# Substitutions in a minibinder against cytochrome c

Our target was cytochrome c from Aquificota.

Target sequence: MRKVFLLMVFTFLWAHAEEELTFRQVMQVVNSATLRMLEGFLMNNDELIIRGAQEIAHHPMPKGGPLAYIDPSKREEFAKAMPTFERQVHDSAEEVLRLIKEKRRDEAYEKFNYMVKGCMGCHSLFRDYGKR

Starting minibinder: MLSEEKKKRMKDAFYAFLEGNTDGIDEDIVDDYKDLVELISERGSDDPELQWLKEAFTAMFSYYFQ

The two are predicted to dock like this:
Amino acid sequence: MRKVFLLMVFTFLWAHAEEELTFRQVMQVVNSATLRMLEGFLMNNDELIIRGAQEIAHHPMPKGGPLAYIDPSKREEFAKAMPTFERQVHDSAEEVLRLIKEKRRDEAYEKFNYMVKGCMGCHSLFRDYGKR
Amino acid sequence: MLSEEKKKRMKDAFYAFLEGNTDGIDEDIVDDYKDLVELISERGSDDPELQWLKEAFTAMFSYYFQ
């Protein structure tokens, strides 16, 4: 009841504007963060890797939820598969953070690669905004 | 064992969340999630429905914690 609502309010102060993002805008944020991580790996810049991974692990929810952006004929499939892809992306980003802090950059890159495969997997099955 | 009523309520909350409705996320649902995690941990369940439900709620809660 009110306790859950109050808890959500305390976490909203910096995220208030994020509730207004469309699905496309969320994907642009994630894409930018992914490219920032790759730049960090190429330049041996741990700060860029950490910033990008944090942004991916905490990306905003799209306005009205993700189902509105999925082909109606694929929505049940998406609901069943979404946890797998979201966990792959989120957990890999968190592992990148841990491994970079431990100075294990090569292992962090393996997790980054696995993270990207999660993005590609979901896109391969459900990216249908247009004629795909 | 997690009752069929609790499983249905958790599924309904997750589908509502995917439509942008978080009104069903309350302390009772959080408690049910914790019970599910403990059940899987203690019994080592391979039930695909329970595993999916755990993964769905874990993914959903990543938007609300941290």
């Amino acid at each position: 009841m009110r306790k859950v609502f109050l808890l959500m309010v305390f976490t909203f102060l910096w995220a208030h504007a994020e509730e207004e993002l469309t699905f496309r805008q969320v994907m642009q944020v994630v894409n930018s963060a992914t490219l920032r991580m790759l730049e960090g790996f190429l330049m041996n810049n741990d700060e860029l890797i950490i910033r990008g991974a944090q942004e991916i692990a905490h990306h905003p929810m799209p306005k009205g939820g993700p189902l509105a952006y999925i082909d109606p004929s694929k929505r049940e499939e998406f609901a069943k598969a979404m946890p797998t892809f979201e966990r792959q992306v989120h957990d890999s980003a968190e592992e990148v953070l841990r491994l970079i802090k431990e100075k294990r950059r090569d292992e962090a890159y393996e997790k980054f690669n696995y993270m990207v495969k999660g993005c590609m997997g979901c896109h391969s099955l459900f990216r249908d905004y247009g004629k795909r | 064992m997690l009752s069929e009523e609790k499983k249905k309520r958790m599924k309904d909350a997750f589908y509502a969340f995917l439509e942008g409705n978080t009104d069903g996320i309350d302390e009772d649902i959080v408690d049910d999630y914790k019970d599910l995690v403990e059940l899987i941990s203690e019994r080592g369940s391979d039930d695909p429905e329970l595993q999916w439900l755990k993964e769905a709620f874990t993914a959903m809660f990543s938007y609300y914690f941290q």

Every structure and effect on binding you will meet here was predicted by computer, not measured.

## Trp52→Phe and Ala56→Ser

We began in the binder's third helix. Trp52 lay against the target's Lys80 and hydrogen-bonded to its backbone, while Ala56 touched target Pro83. This mutant underperformed the starting design in silico and could not be placed reliably. Phenylalanine lacks tryptophan's hydrogen-bond donor and serine adds polarity, so either might have contributed.

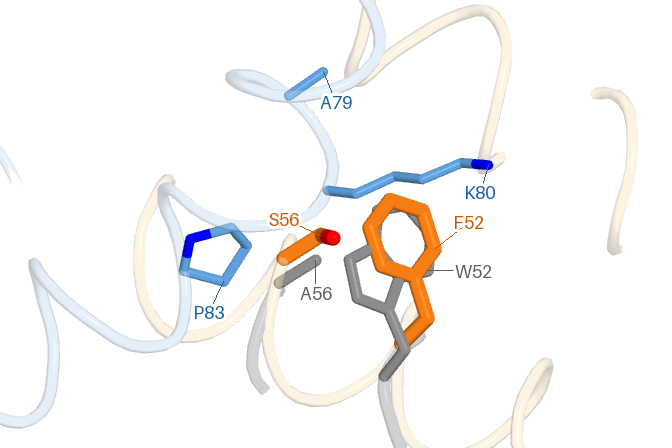
Trp52→Phe and Ala56→Ser near target Ala79, Lys80 and Pro83, with old side chains gray, new ones orange and target residues blue. Each close-up shows one of several predicted models, with close polar atoms joined by dashes; the text follows the consensus of the predictions, so the two can differ.

## Leu18→Ala and Ala59→Glu

Leu18, in the first helix, touched the target's Leu67 and Ala79, with a backbone hydrogen bond to Leu67. Ala59, in the third, met target Pro83, Glu86 and Arg87. The pair underperformed, leaving the binding mode uncertain. Lost hydrophobic bulk, or an acid beside Glu86, could explain that.

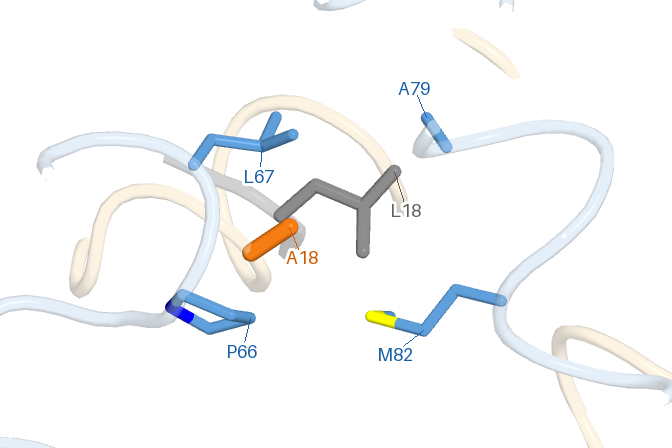
Leu18→Ala with target Pro66, Leu67, Ala79 and Met82.

## Phe17→Trp and Phe57→Leu

Phe17 rested on the target's Met61, whereas Phe57 had no lasting target contact. In silico, this mutant outperformed the start by a wide margin, and we carried both substitutions forward.

Trp17 reached target Met82 as well as Met61. Binder Leu18 gained target Pro66, and binder Gly20 formed a backbone hydrogen bond with target Gly64. The larger ring plausibly covered the methionines better, though Leu57, still away from the target, may have helped indirectly.

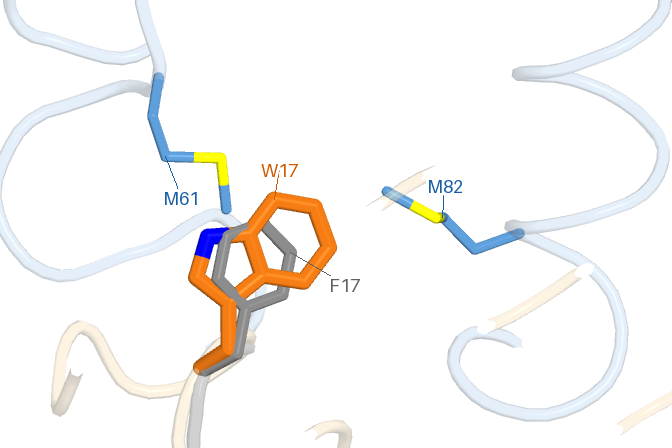
Phe17→Trp with target Met61 and Met82.

## Phe14→Leu and Tyr63→Thr

Phe14 sat against the target's Met82 and Pro83. Tyr63 covered target His59, Pro60 and Met61, and both touched and hydrogen-bonded to Glu86. The mutant badly underperformed the best design so far. No dependable complex emerged, perhaps because the smaller side chains could not cover those surfaces.

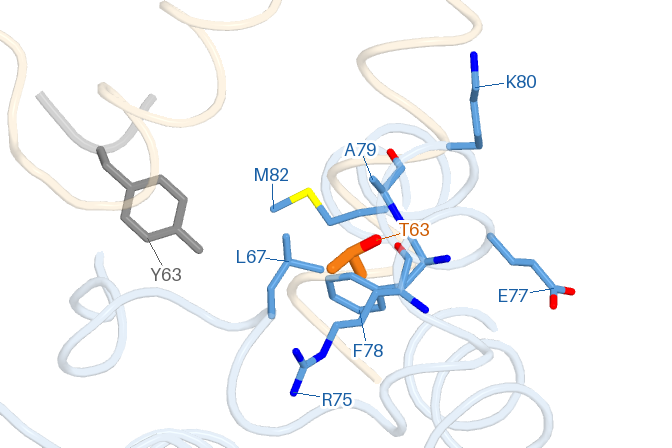
Tyr63→Thr, with the mutant overlaid on the earlier pose and target residues including Leu67, Phe78 and Met82 drawn.

## Phe14→Pro and Glu19→Gln

Here Phe14, the partner of target Met82 and Pro83, changed along with Glu19, which leaned on target Leu67. Computed underperformance was severe, with no trustworthy placement. Proline removes the aromatic ring and tends to disrupt helices, making it the likelier cause.

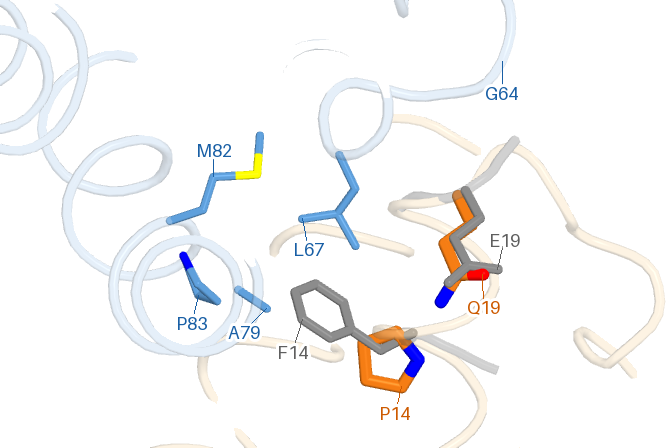
Phe14→Pro and Glu19→Gln with target Leu67, Met82 and Pro83.

## Ala59→Val and Phe61→Leu

By now Ala59 touched only the target's Glu86, and Phe61 had no regular partner on the target. This mutant outperformed in silico and became the best design so far.

Val59 met target Met82, Pro83, Glu86 and Arg87, while binder Trp52 added a hydrogen bond to target Ala79's backbone. Valine seems to have filled space that alanine left open, although we cannot separate its effect from that of Leu61, which stayed off the interface.

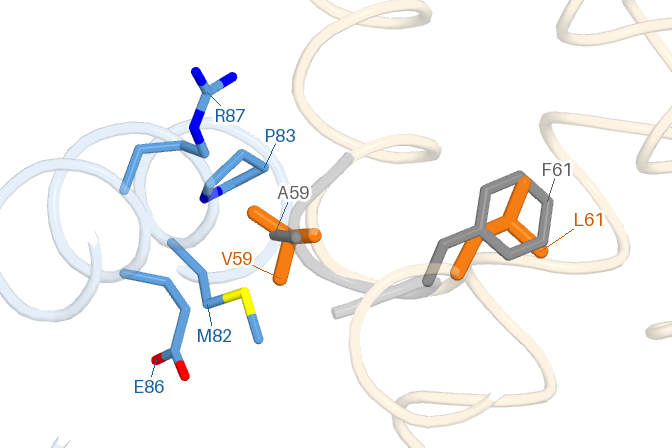
Ala59→Val and Phe61→Leu with target Met82, Pro83, Glu86 and Arg87.

## Tyr64→Glu and Gln66→Met

At the binder's tail, Tyr64 grazed the target's Met61 and Gln66 brushed its His58. The mutant roughly matched the best design so far, so we kept neither substitution. Glu64 made no persistent contact and Met66 still only skimmed His58, suggesting that these side chains contributed little.

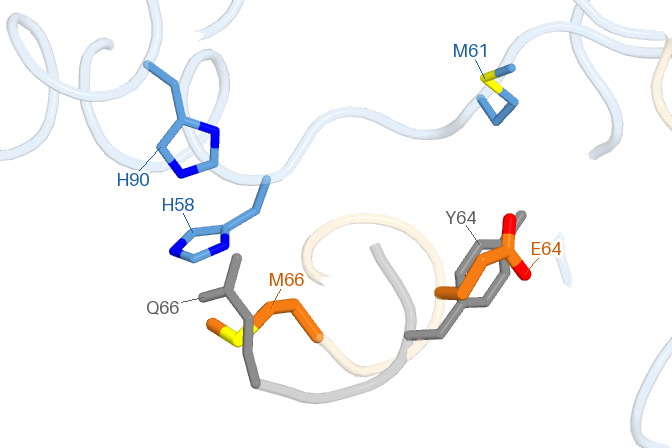
Tyr64→Glu and Gln66→Met with target His58, Met61 and His90.

## Glu55→Ile and Ala56→Ile

Glu55 formed a salt bridge with the target's Arg87, and Ala56 lightly touched its Pro83. Together the isoleucines underperformed heavily in silico, and the pose became unreliable. Isoleucine cannot form a salt bridge, and its bulk may also have crowded Pro83.

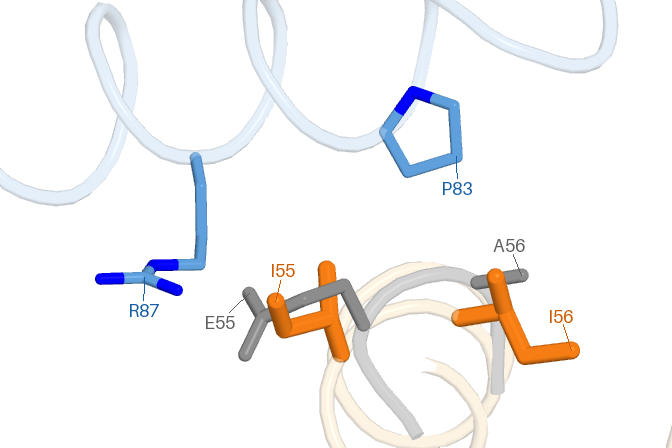
Glu55→Ile and Ala56→Ile with target Pro83 and Arg87.

## Phe14→Met and Trp52→Glu

Phe14 contacted the target's Ala79, Met82 and Pro83, while Trp52 hydrogen-bonded to the backbones of target Ala79 and Lys80. This mutant greatly underperformed, without a credible docking arrangement. Both rings were gone, and glutamate cannot normally donate hydrogen bonds, so the damage may have been shared.

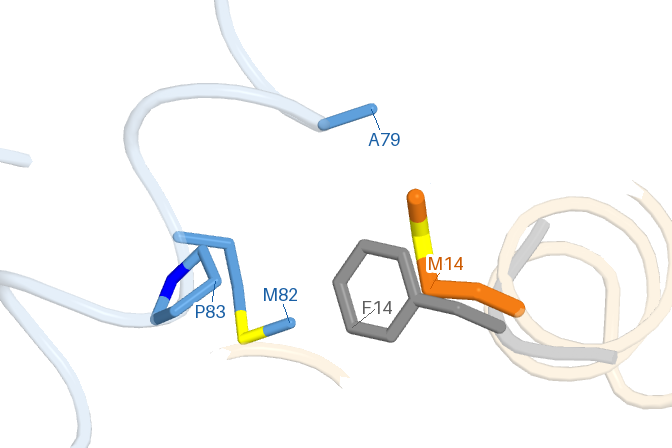
Phe14→Met with target Ala79, Met82 and Pro83.

## Gly20→Ser and Tyr63→Leu

Gly20, in a binder loop, skimmed the target's Gly64 and Gly65. Tyr63 lay along target His59, Pro60 and Met61 and hydrogen-bonded to Glu86. We saw steep underperformance in silico and no settled pose. Leucine lacks tyrosine's ring and hydroxyl, and serine may have strained the loop.

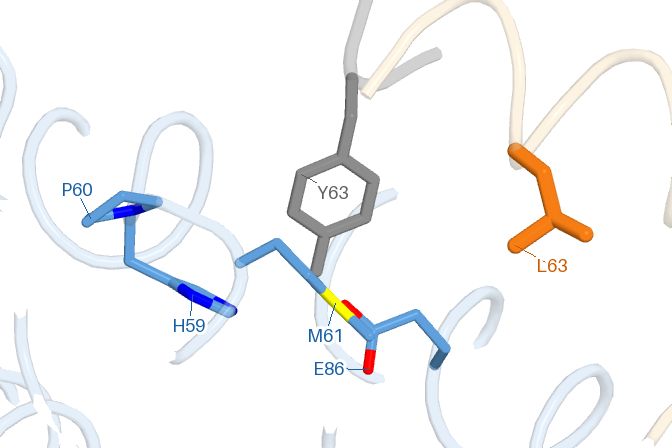
Tyr63→Leu, with the mutant overlaid on the earlier pose, beside target His59, Pro60, Met61 and Glu86.

## Phe14→Leu and Glu19→Gln

Now we revisited Phe14, against the target's Ala79, Met82 and Pro83, and Glu19, against its Leu67. The combination underperformed. Gln19 retained the Leu67 contact, but Leu14 merely grazed Met82. That points toward the missing ring, consistent with every Phe14 replacement, though none was tested alone.

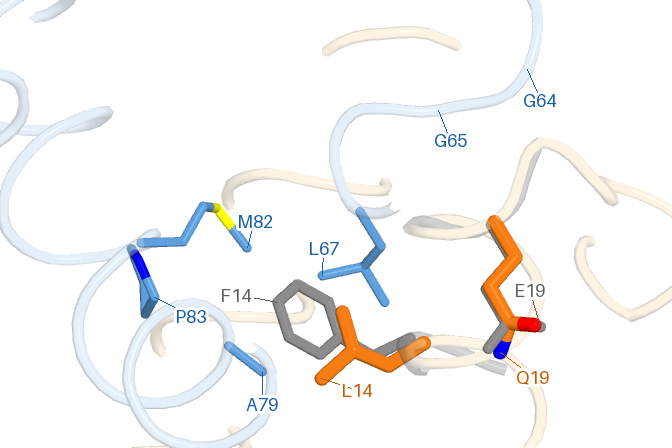
Phe14→Leu and Glu19→Gln with target Leu67, Ala79, Met82 and Pro83.

## Val59→Tyr and Gln66→Leu

Val59 nestled among the target's Met82, Pro83, Glu86 and Arg87, and Gln66 just reached its His58. In silico, the mutant underperformed by a long way.

Tyr59 kept only Met82 and Glu86, Leu66 lost touch with the target, and binder Phe14 and Trp17 both lost Met82. Tyrosine was probably too large, displacing its neighbours.

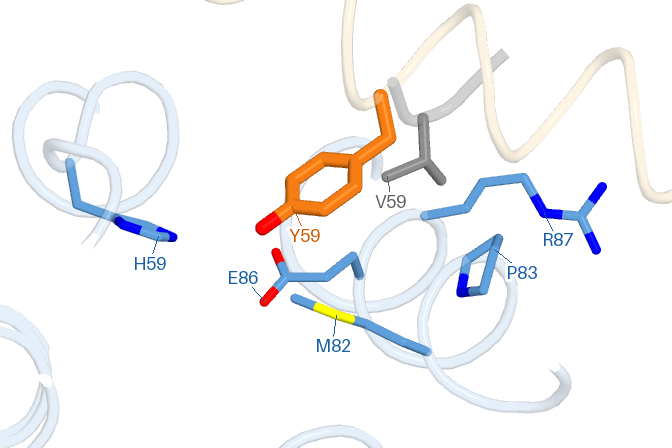
Val59→Tyr with target Met82, Pro83, Glu86 and Arg87.

## Asp23→Glu and Val59→Glu

Asp23 sat in a loop without consistent target contact, while Val59 occupied the site beside target Met82, Pro83, Glu86 and Arg87. This pair also underperformed sharply.

Glu23 remained uninvolved. Glu59 formed a salt bridge with target Arg87 and a hydrogen bond with target His90, but it approached the negative Glu86, and binder Glu55 lost its own bridge to Arg87. Notice that the new polar bonds apparently failed to offset repulsion and lost packing.

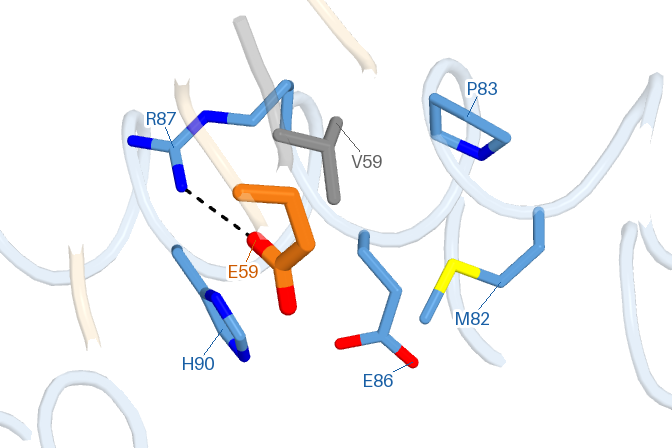
Val59→Glu with target Glu86, Arg87 and His90.

## Leu18→His and Ala56→Glu

Leu18 fitted among the target's Pro66, Leu67, Ala79 and Met82, and Ala56 brushed its Pro83. The predictions showed drastic underperformance and no convincing complex. Both substitutions brought polar groups to nonpolar surfaces, a plausible cause.

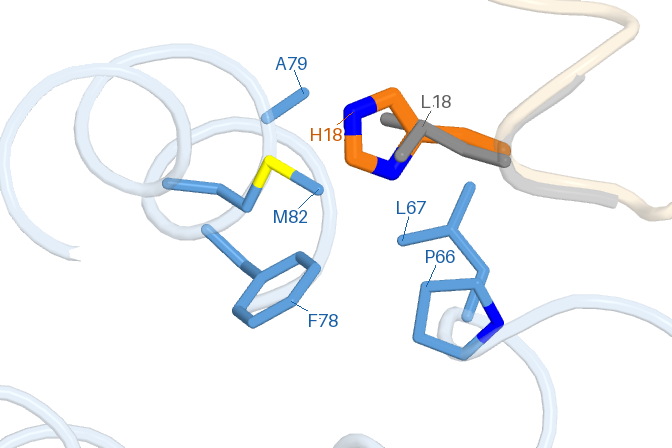
Leu18→His, with the mutant overlaid on the earlier pose, among target Pro66, Leu67, Ala79 and Met82.

## Trp52→Phe and Glu55→Asp

Trp52 hydrogen-bonded to the target backbone at Ala79 and Lys80, and Glu55 paired with target Arg87. These conservative substitutions underperformed in silico.

Asp55 preserved the salt bridge, and Phe52 touched target Lys80 and Pro83 but made no hydrogen bonds. Losing those bonds was the likelier cost. Since this mutant held a pose, Phe52 need not by itself abolish one.

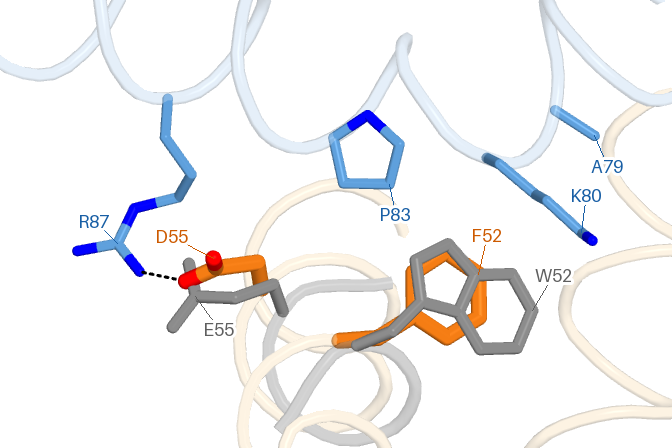
Trp52→Phe and Glu55→Asp with target Ala79, Lys80, Pro83 and Arg87.

## Leu39→Asp and Ser62→Asp

Neither Leu39, in the second helix, nor Ser62, in the third, had a stable target contact at this stage. The mutant outperformed the best design so far in silico, and we kept both substitutions.

Asp39 stayed clear of the target, and Asp62 only grazed target His90. Binder Tyr63 gained a hydrogen bond to target His59 and contact with Glu86, but so it had in the neutral Tyr64→Glu and Gln66→Met mutant. The contacts therefore left this gain unexplained.

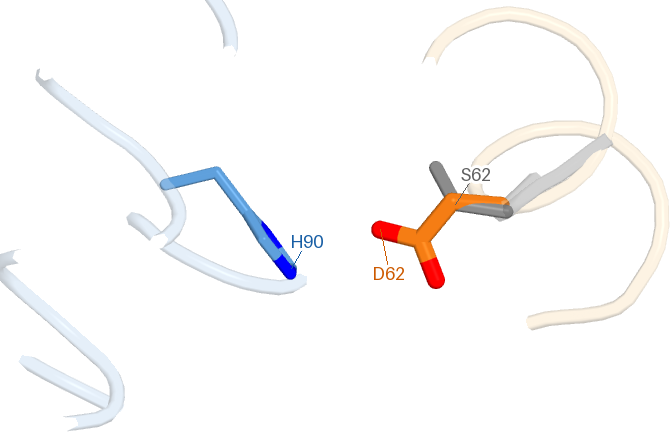
Ser62→Asp beside target His90, with the earlier binder overlaid on the new pose.

## What the predictions favored

That mutant was the overall best, far outperforming the start in silico with a confidently predicted interface. It carried Phe17→Trp, Leu39→Asp, Phe57→Leu, Ala59→Val, Phe61→Leu and Ser62→Asp.

Final sequence: MLSEEKKKRMKDAFYAWLEGNTDGIDEDIVDDYKDLVEDISERGSDDPELQWLKEALTVMLDYYFQ

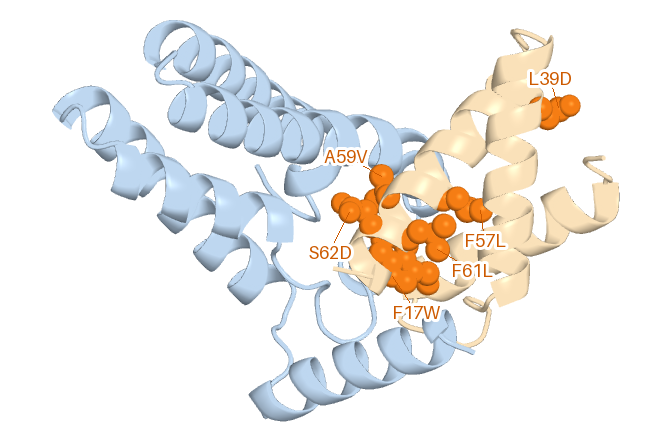
The final complex, with the target pale blue, the binder pale orange and side chains that differ from the start as orange spheres.

So what did this target want? Substitutions always came in pairs, so individual preferences remain inferences. In the binder's first helix, the predictions favored hydrophobic coverage: Phe14 against target Pro83, Trp17 across target Met61 and Met82, and Leu18 beside target Pro66, Leu67 and Ala79.

In the third helix, they favored Trp52 donating a hydrogen bond to the target backbone, an acid at 55 facing target Arg87, a small alanine at 56 and a compact valine at 59. They also favored Tyr63, lying along target His59 to Met61 and bonding to Glu86.

They argued against removing the rings at binder positions 14, 52 and 63, shrinking Leu18 or making it polar, enlarging Ala56, and putting a bulky ring or negative charge at 59.